A phenylalanine on a helix of the target, the COX assembly mitochondrial protein from Phytophthora, was the centrepiece of this site: side chains from two helices of a 70-residue minibinder gathered around its ring. Every structure and every change in binding described here came from computation, and none was measured.

The target sequence was: MHAPLDRPHPDCQAEIKALLECHENNPYAKFFGACGEVKTALDHCFKNEKIRMRSENFKHAKASDAYVRQKMQERRDRVAAEEKAREEANKAAAAN

The starting binder was: SPEEMRMMIIMAELEKLLEAAEGDSPEEKREKGMRFLARKGLSPEEAEPVFRKVYPQVEMLARLRRMAAQ

Backbone model:
């Protein structure tokens, strides 16, 4: 049985609000099976949202890894260029 | 029936009690709920299914209210 996680659920706001409204409108009947169809629709929405977010998280992780790798290479290139420039300056100074 | 009406009122009162116990641990909420039901005349055997029916719905609604702020 799935309980909603405490995190944003952008795909399912209408279904969340529908279930909250159903419970408010059925203060006694909710304990005896009222709102079951609305709850089932929300559970379905959460399931689909979880699948979508899992796919998006995978894509984001791959893009983030590529971005970090690029920034690390750029840093290495800058450090290497600075070392080369320092070495050339030292050689120029020694020639004079 | 009169018995069903009384039970519905007890369940609604239990719901309000558990909502007011926000922040308590699950164990504390269970203790408060079961004590309330005993005060209403229910034996532990009678109270357990009532608590088990009401408590998950209170917890679900609390989570839904937090998620609706999105």

That phenylalanine was the target's F31. Binder residues M11 and E15 met it from helix 1, and K53, V54 and Q57 from helix 3. Nearby, the binder's M8 and A12 leaned on the target's Y28, while M8 and M11 reached F32. Binder helix 3 then ran past the target's H23, L20, L19 and I16, ending near a target loop bearing D6, P8 and H9. Each mutant carried one edit to the binder and was compared with the running best, initially the starting design.

For the L61->M mutant, predicted binding improved relative to the running best. The leucine, on helix 3, had rested against the target's H23. Methionine kept that contact and also reached the target's L20. It is longer, unbranched and more flexible than leucine, which probably let it spread over more of this nonpolar surface. The edit was carried forward.

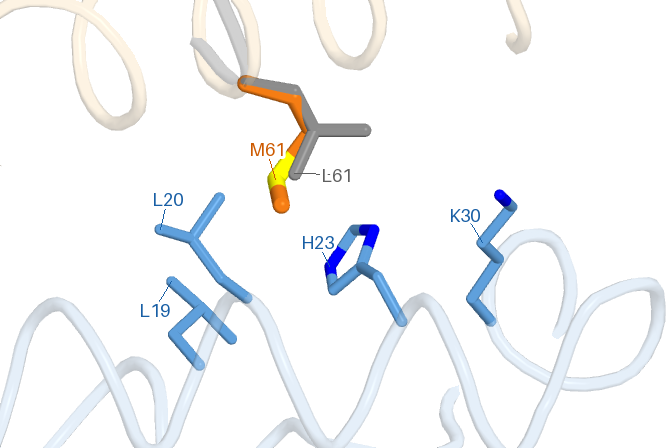
L61->M is shown with target residues L19, L20, H23 and K30, with the old side chain in gray, the new one in orange and the target's residues in blue. Here and below, any dashes link polar atoms that lie close in one sampled model; a bond that most other predictions lack is treated as absent in the text.

Binding was evaluated for E15->M, which was predicted to hurt it. This helix 1 glutamate had formed a salt bridge with the target's K30 while touching F31. Methionine lay against both residues but had no charge to offer the lysine, and the binder's L64 also lost touch with the target's L42. The missing ion pair was the likeliest cost, and E15 stayed.

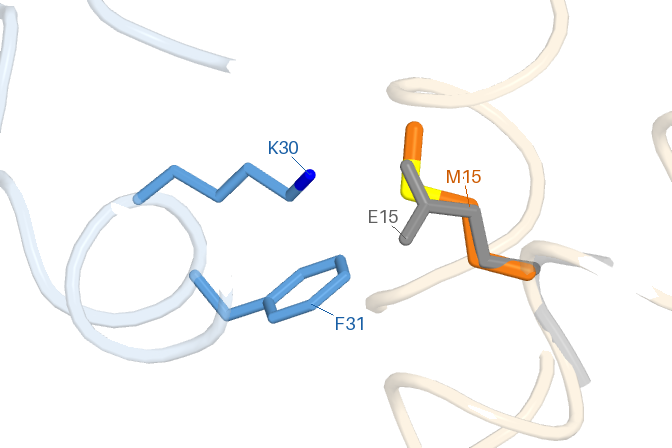
E15->M is shown with the target's K30 and F31.

Grafting R66->T onto the running best left its modelled grip on the target about the same. The arginine, near the end of helix 3, had paired with the target's D6, whereas threonine made no lasting contact. A salt bridge at the edge of an interface competes with water and can contribute little, which may have been the case here. The edit was not kept.

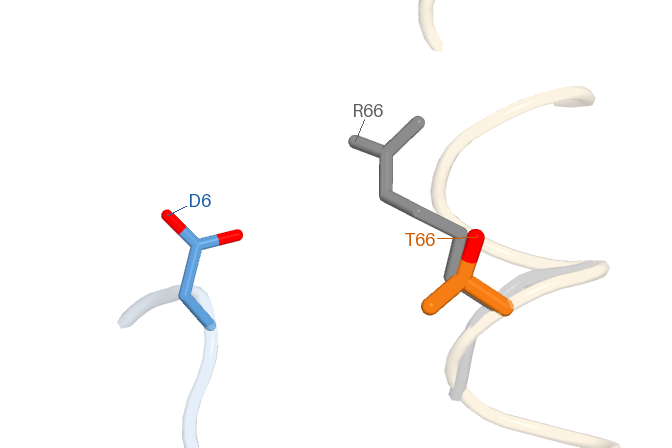
R66->T is shown with the target's D6.

The I9->Y mutant was built from the running best and was predicted to be neither stronger nor weaker toward the target. The helix 1 isoleucine had only grazed the target's Y28, and tyrosine found no consistent partner. A larger ring apparently offered nothing from a position so peripheral, and I9 remained.

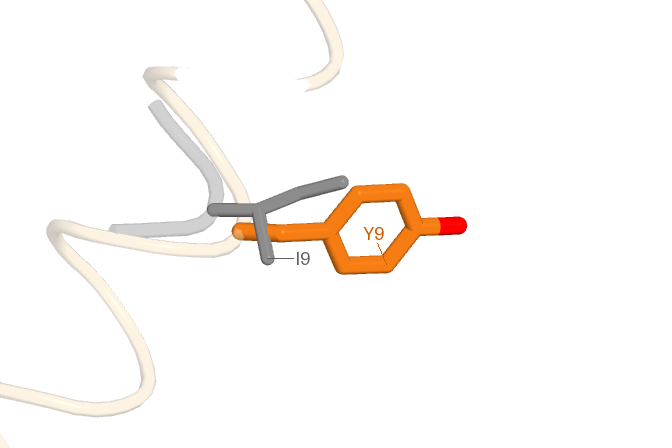
I9->Y is shown with no target residue near enough to draw.

The computed affinity of the E15->D mutant, set against the running best, came out about even. Aspartate preserved both the salt bridge to the target's K30 and the contact with F31, and farther away the binder's M67 picked up the target's F46. Read beside the methionine result, this suggested that negative charge mattered more at position 15 than exact length. With no clear gain, glutamate was retained.

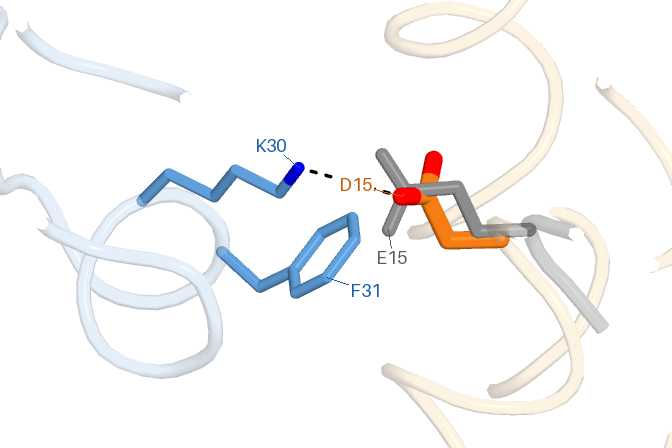
E15->D is shown with the target's K30 and F31.

With I9->V, predicted binding was essentially unchanged relative to the running best. The smaller valine gave up isoleucine's faint touch on the target's Y28. Neither enlarging nor trimming this side chain had registered, as would be expected if it contributed little to the interface. The edit was set aside.

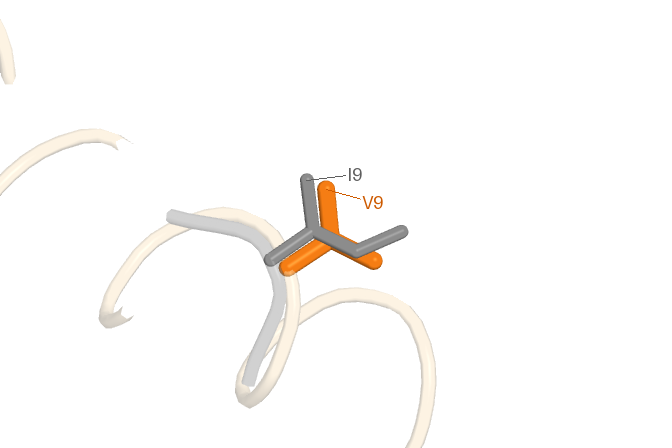
I9->V is shown without target residues, since none lay close enough.

Binding was evaluated for Q57->M, which helped it in the prediction. The helix 3 glutamine had hydrogen-bonded to the backbone of the target's K30 and leaned on F31. Methionine surrendered the hydrogen bond but fitted against H23, K30 and F31 together. A hydrogen bond at an interface replaces bonds to water, so its net value can be modest, and a pliable nonpolar chain among two rings and a lysine's hydrocarbon stem was plausibly worth more. The running best now carried L61->M/Q57->M.

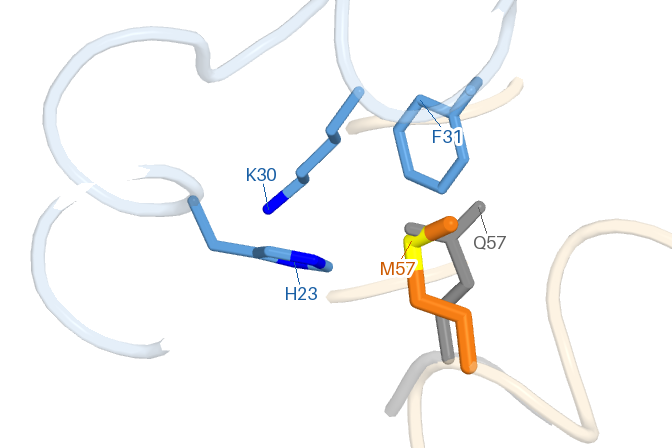
Q57->M is shown with the target's H23, K30 and F31.

Grafting V50->T onto the running best made no real difference to its predicted hold on the target. Threonine resembles valine in shape, with a hydroxyl in place of one methyl group. Neither residue engaged the target in a sustained way from this spot on helix 3, so the added polarity had no evident partner. Valine stayed.

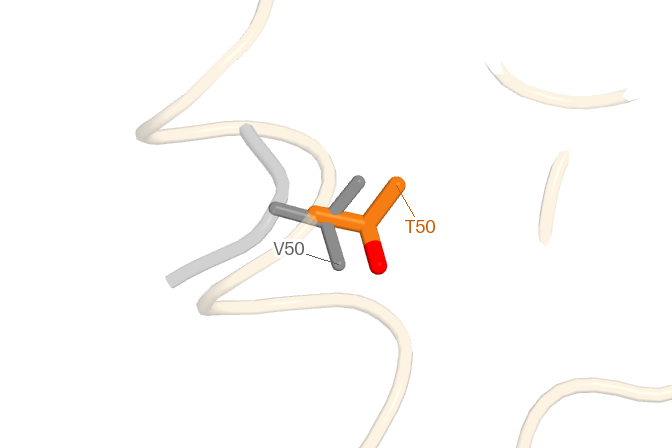
V50->T is shown with no target residue within drawing range.

The M60->Y mutant, built from the running best, was modelled as an equally good binder. Methionine at this helix 3 position had lain along the target's K39, and tyrosine did likewise, while the binder's neighboring M61 gained a contact with the target's L19. Either a flexible chain or an aromatic ring can rest on the nonpolar part of a lysine, and there seemed to be room for both. The edit was not adopted.

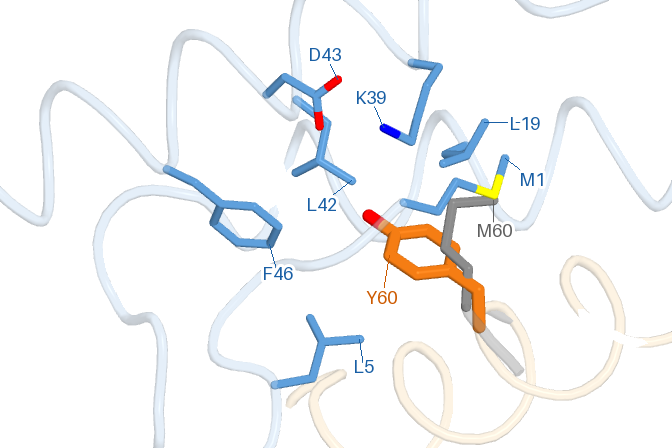
M60->Y is shown with nearby target residues including L19, K39, L42 and F46.

The predicted affinity of the E15->L mutant came out behind that of the running best. Leucine still touched the target's F31 but lost the salt bridge to K30. Elsewhere the binder's M60 gained the target's H23, while M11 parted from F32 and L64 from L42. Another nonpolar residue had fallen short where aspartate had sufficed, strengthening the case for an acid, and E15 was kept.

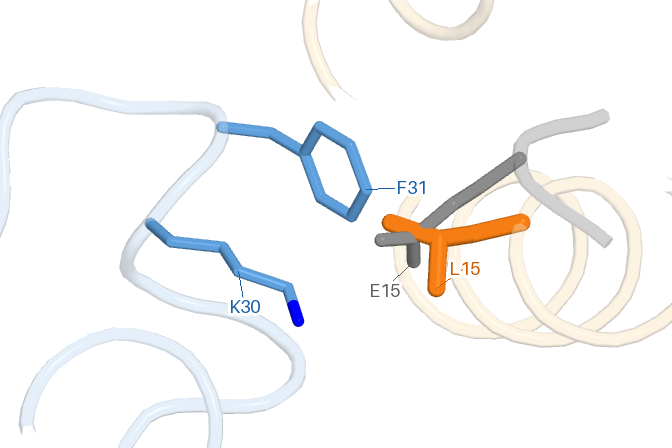
E15->L is shown with the target's K30 and F31.

For M8->L, the computed binding stayed level with the running best. Both side chains nestled against the target's Y28 and F32 from helix 1. This aromatic pair seemed content with a medium-sized nonpolar partner, whether branched or straight, and methionine remained in place.

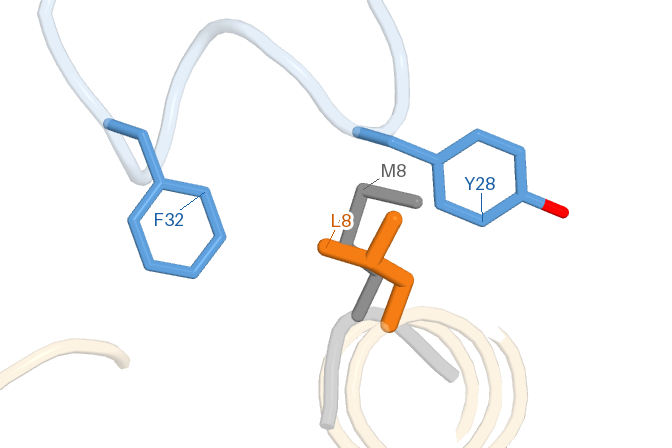
M8->L is shown with the target's Y28 and F32.

Binding was evaluated for M57->R, which was predicted to hurt it severely. Arginine restored the hydrogen bond to the backbone of the target's K30 and still touched F31, but it lacked methionine's snug contacts with H23 and K30. The binder's M11 also lost the target's F32. Placing a positive charge beside a lysine, in a spot suited to a nonpolar chain, probably brought both repulsion and a penalty for shedding water. The edit was discarded.

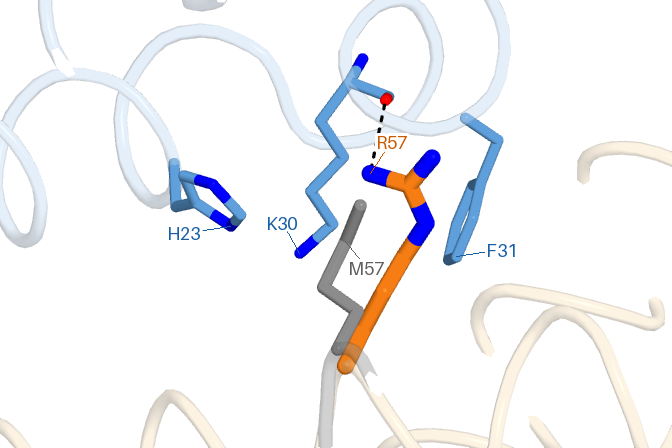
M57->R is shown with the target's H23, K30 and F31.

Grafting Q70->L onto the running best left its predicted grip much as it had been. The binder's terminal glutamine had touched the target's P8, while leucine settled on nothing. The binder's R63 and R66 both lost salt bridges to the target's D6, and M67 lost I16. That so much could shift without consequence suggested that these contacts around the tail carried little weight. Q70 was retained.

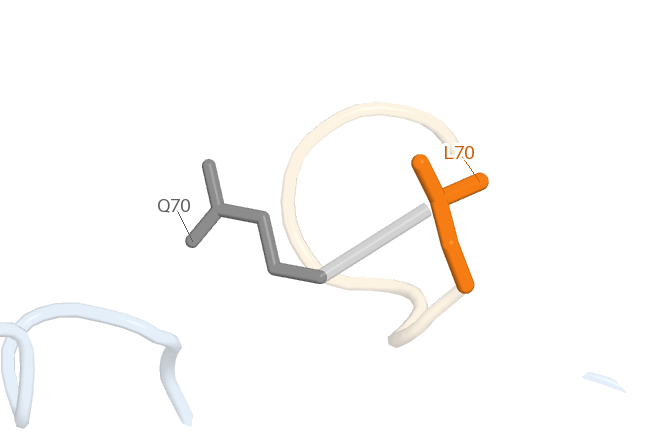
Q70->L is shown with the old binder laid onto the new pose and no target residue near enough to draw.

The E15->M mutant was built again, now from the running best containing M57, and it was predicted to be the weaker binder. As before, methionine touched the target's K30 and F31 without replacing the salt bridge. This time the accompanying loss was between the binder's M11 and the target's F32. The distant changes differed between the two attempts while the missing charge was common to both, making it the more persuasive explanation. Glutamate again stayed.

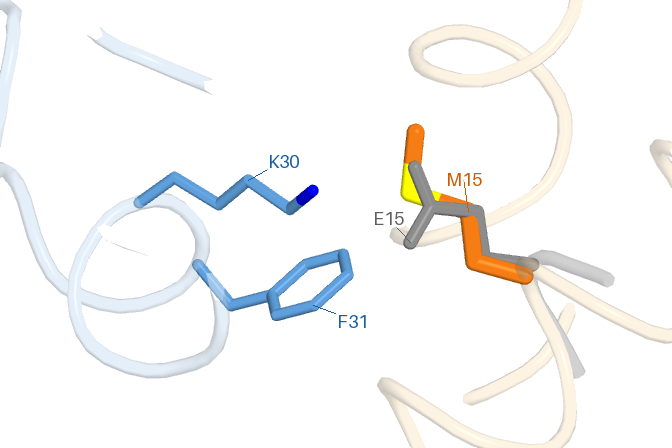
E15->M is shown in this later background with the target's K30 and F31.

The modelled affinity of the Q70->W mutant came out roughly even with the running best. Tryptophan lay against the target's K17 instead of P8, and the binder's M67 took up contact with P8. The salt bridges from the binder's R63 and R66 to the target's D6 disappeared once more. A chain terminus is often mobile, so a new contact there may barely repay the cost of holding it still. The edit was not carried forward.

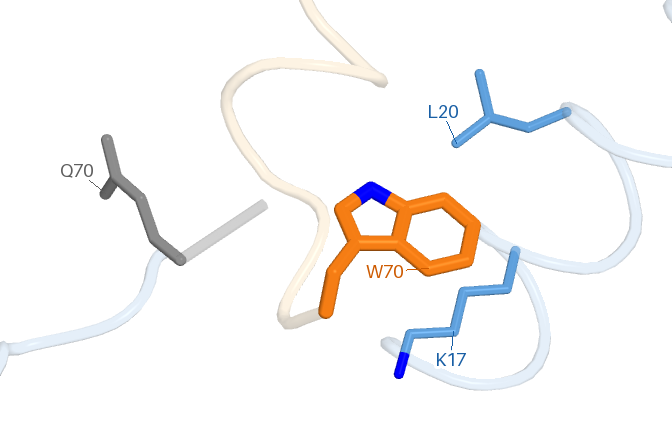
Q70->W is shown with the target's K17 and L20, with the old binder laid onto the new pose.

When I9->V was tried on the current running best, predicted binding was unchanged. Here valine brushed the target's Y28 just as lightly as isoleucine had. Whether that touch appeared or vanished seemed immaterial, and I9 was left alone.

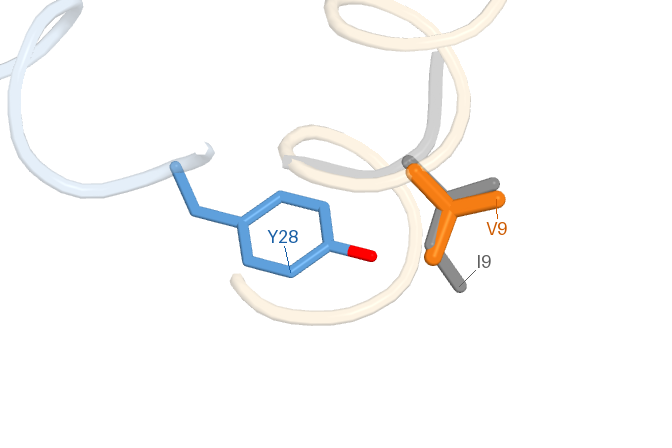
I9->V is shown with the target's Y28.

Binding was evaluated for M57->W, which hurt it according to the prediction. Tryptophan touched the same target residues as methionine: H23, K30 and F31. Around it, the binder's E15 gained a hydrogen bond to the target's H23, and M61 exchanged the target's L20 for L19. These contacts alone did not explain the decline. Possibly the large, rigid ring fitted less comfortably and displaced its neighbors, which would mean that shape mattered here as well as nonpolar character. M57 was kept.

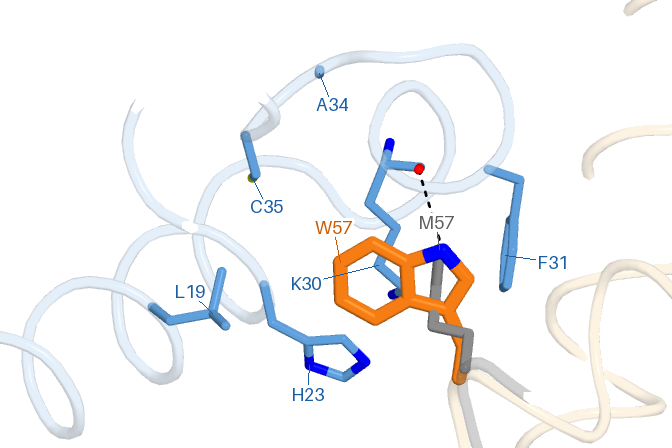
M57->W is shown with nearby target residues including L19, H23, K30 and F31.

Grafting V54->A onto the running best loosened its predicted grip on the target. The helix 3 valine had sat against the target's F31, which alanine could hardly reach, and the binder's M11 lost contact with F32. Removing two methyl groups probably left a gap beside the central ring and disturbed the packing around it. Valine was retained.

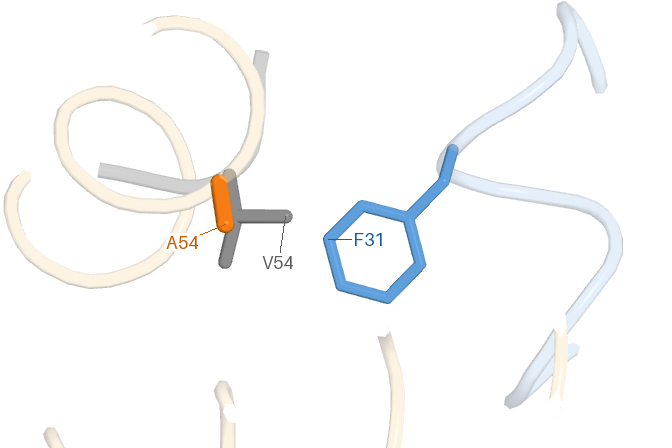
V54->A is shown with the target's F31.

The M67->D mutant was built from the running best and was predicted to be the stronger binder. Methionine, at the end of helix 3, had touched the target's D6, H9 and I16, with a backbone hydrogen bond to Q13. Aspartate kept the Q13 bond, lay against P8 and H9, and added a hydrogen bond to H9. The binder's A69 gained both contact and a backbone hydrogen bond with Q13, and M61 gained the target's L19. Meanwhile L64 lost the target's L20, and R63 and R66 lost their bridges to D6. A short carboxylate is a good partner for histidine and may have seated the tail more securely, although its own bond could not be separated from the surrounding rearrangement. The edit was kept.

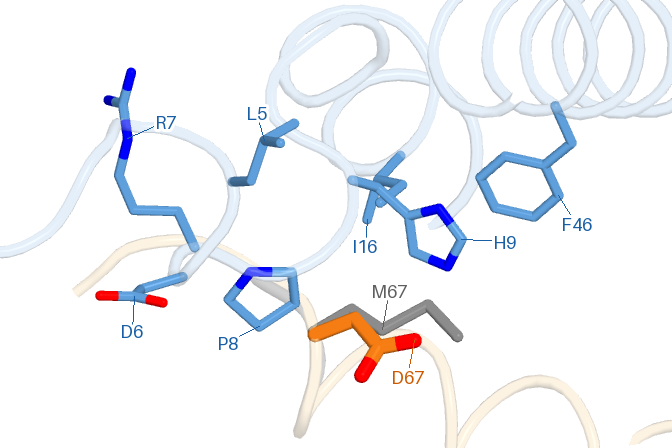
M67->D is shown with nearby target residues including D6, P8, H9 and I16.

The best design overall therefore carried Q57->M/L61->M/M67->D. It was predicted to bind far better than the starting design, and its interface was modelled with confidence.

Its sequence was: SPEEMRMMIIMAELEKLLEAAEGDSPEEKREKGMRFLARKGLSPEEAEPVFRKVYPMVEMMARLRRDAAQ

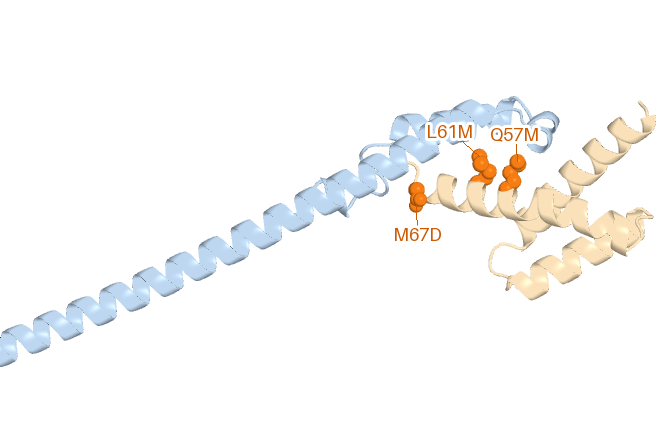
The final complex is shown with the target in pale blue, the binder in pale orange and the side chains that differ from the start as orange spheres.

Taken together, the predictions favored a binder that enclosed the target's F31 and continued with nonpolar side chains along H23, L20 and L19. That meant valine rather than alanine at binder position 54, and flexible methionines at 57 and 61. They also favored two well-placed acids: glutamate or aspartate at 15 for the target's K30, and aspartate at 67 for its H9. Methionine or leucine served at 8 against the target's Y28 and F32, as did methionine or tyrosine at 60 against K39. The binder's M11, A12, K53 and L64 also lined the interface, but were never varied.

The edits tried at binder positions 9, 50, 66 and 70 made little predicted difference, and salt bridges to the target's D6 appeared dispensable. What the predictions advised against was a nonpolar replacement for the acid at 15, a smaller side chain at 54, a bulky ring at 57 and, most of all, an arginine at 57 beside the target's K30.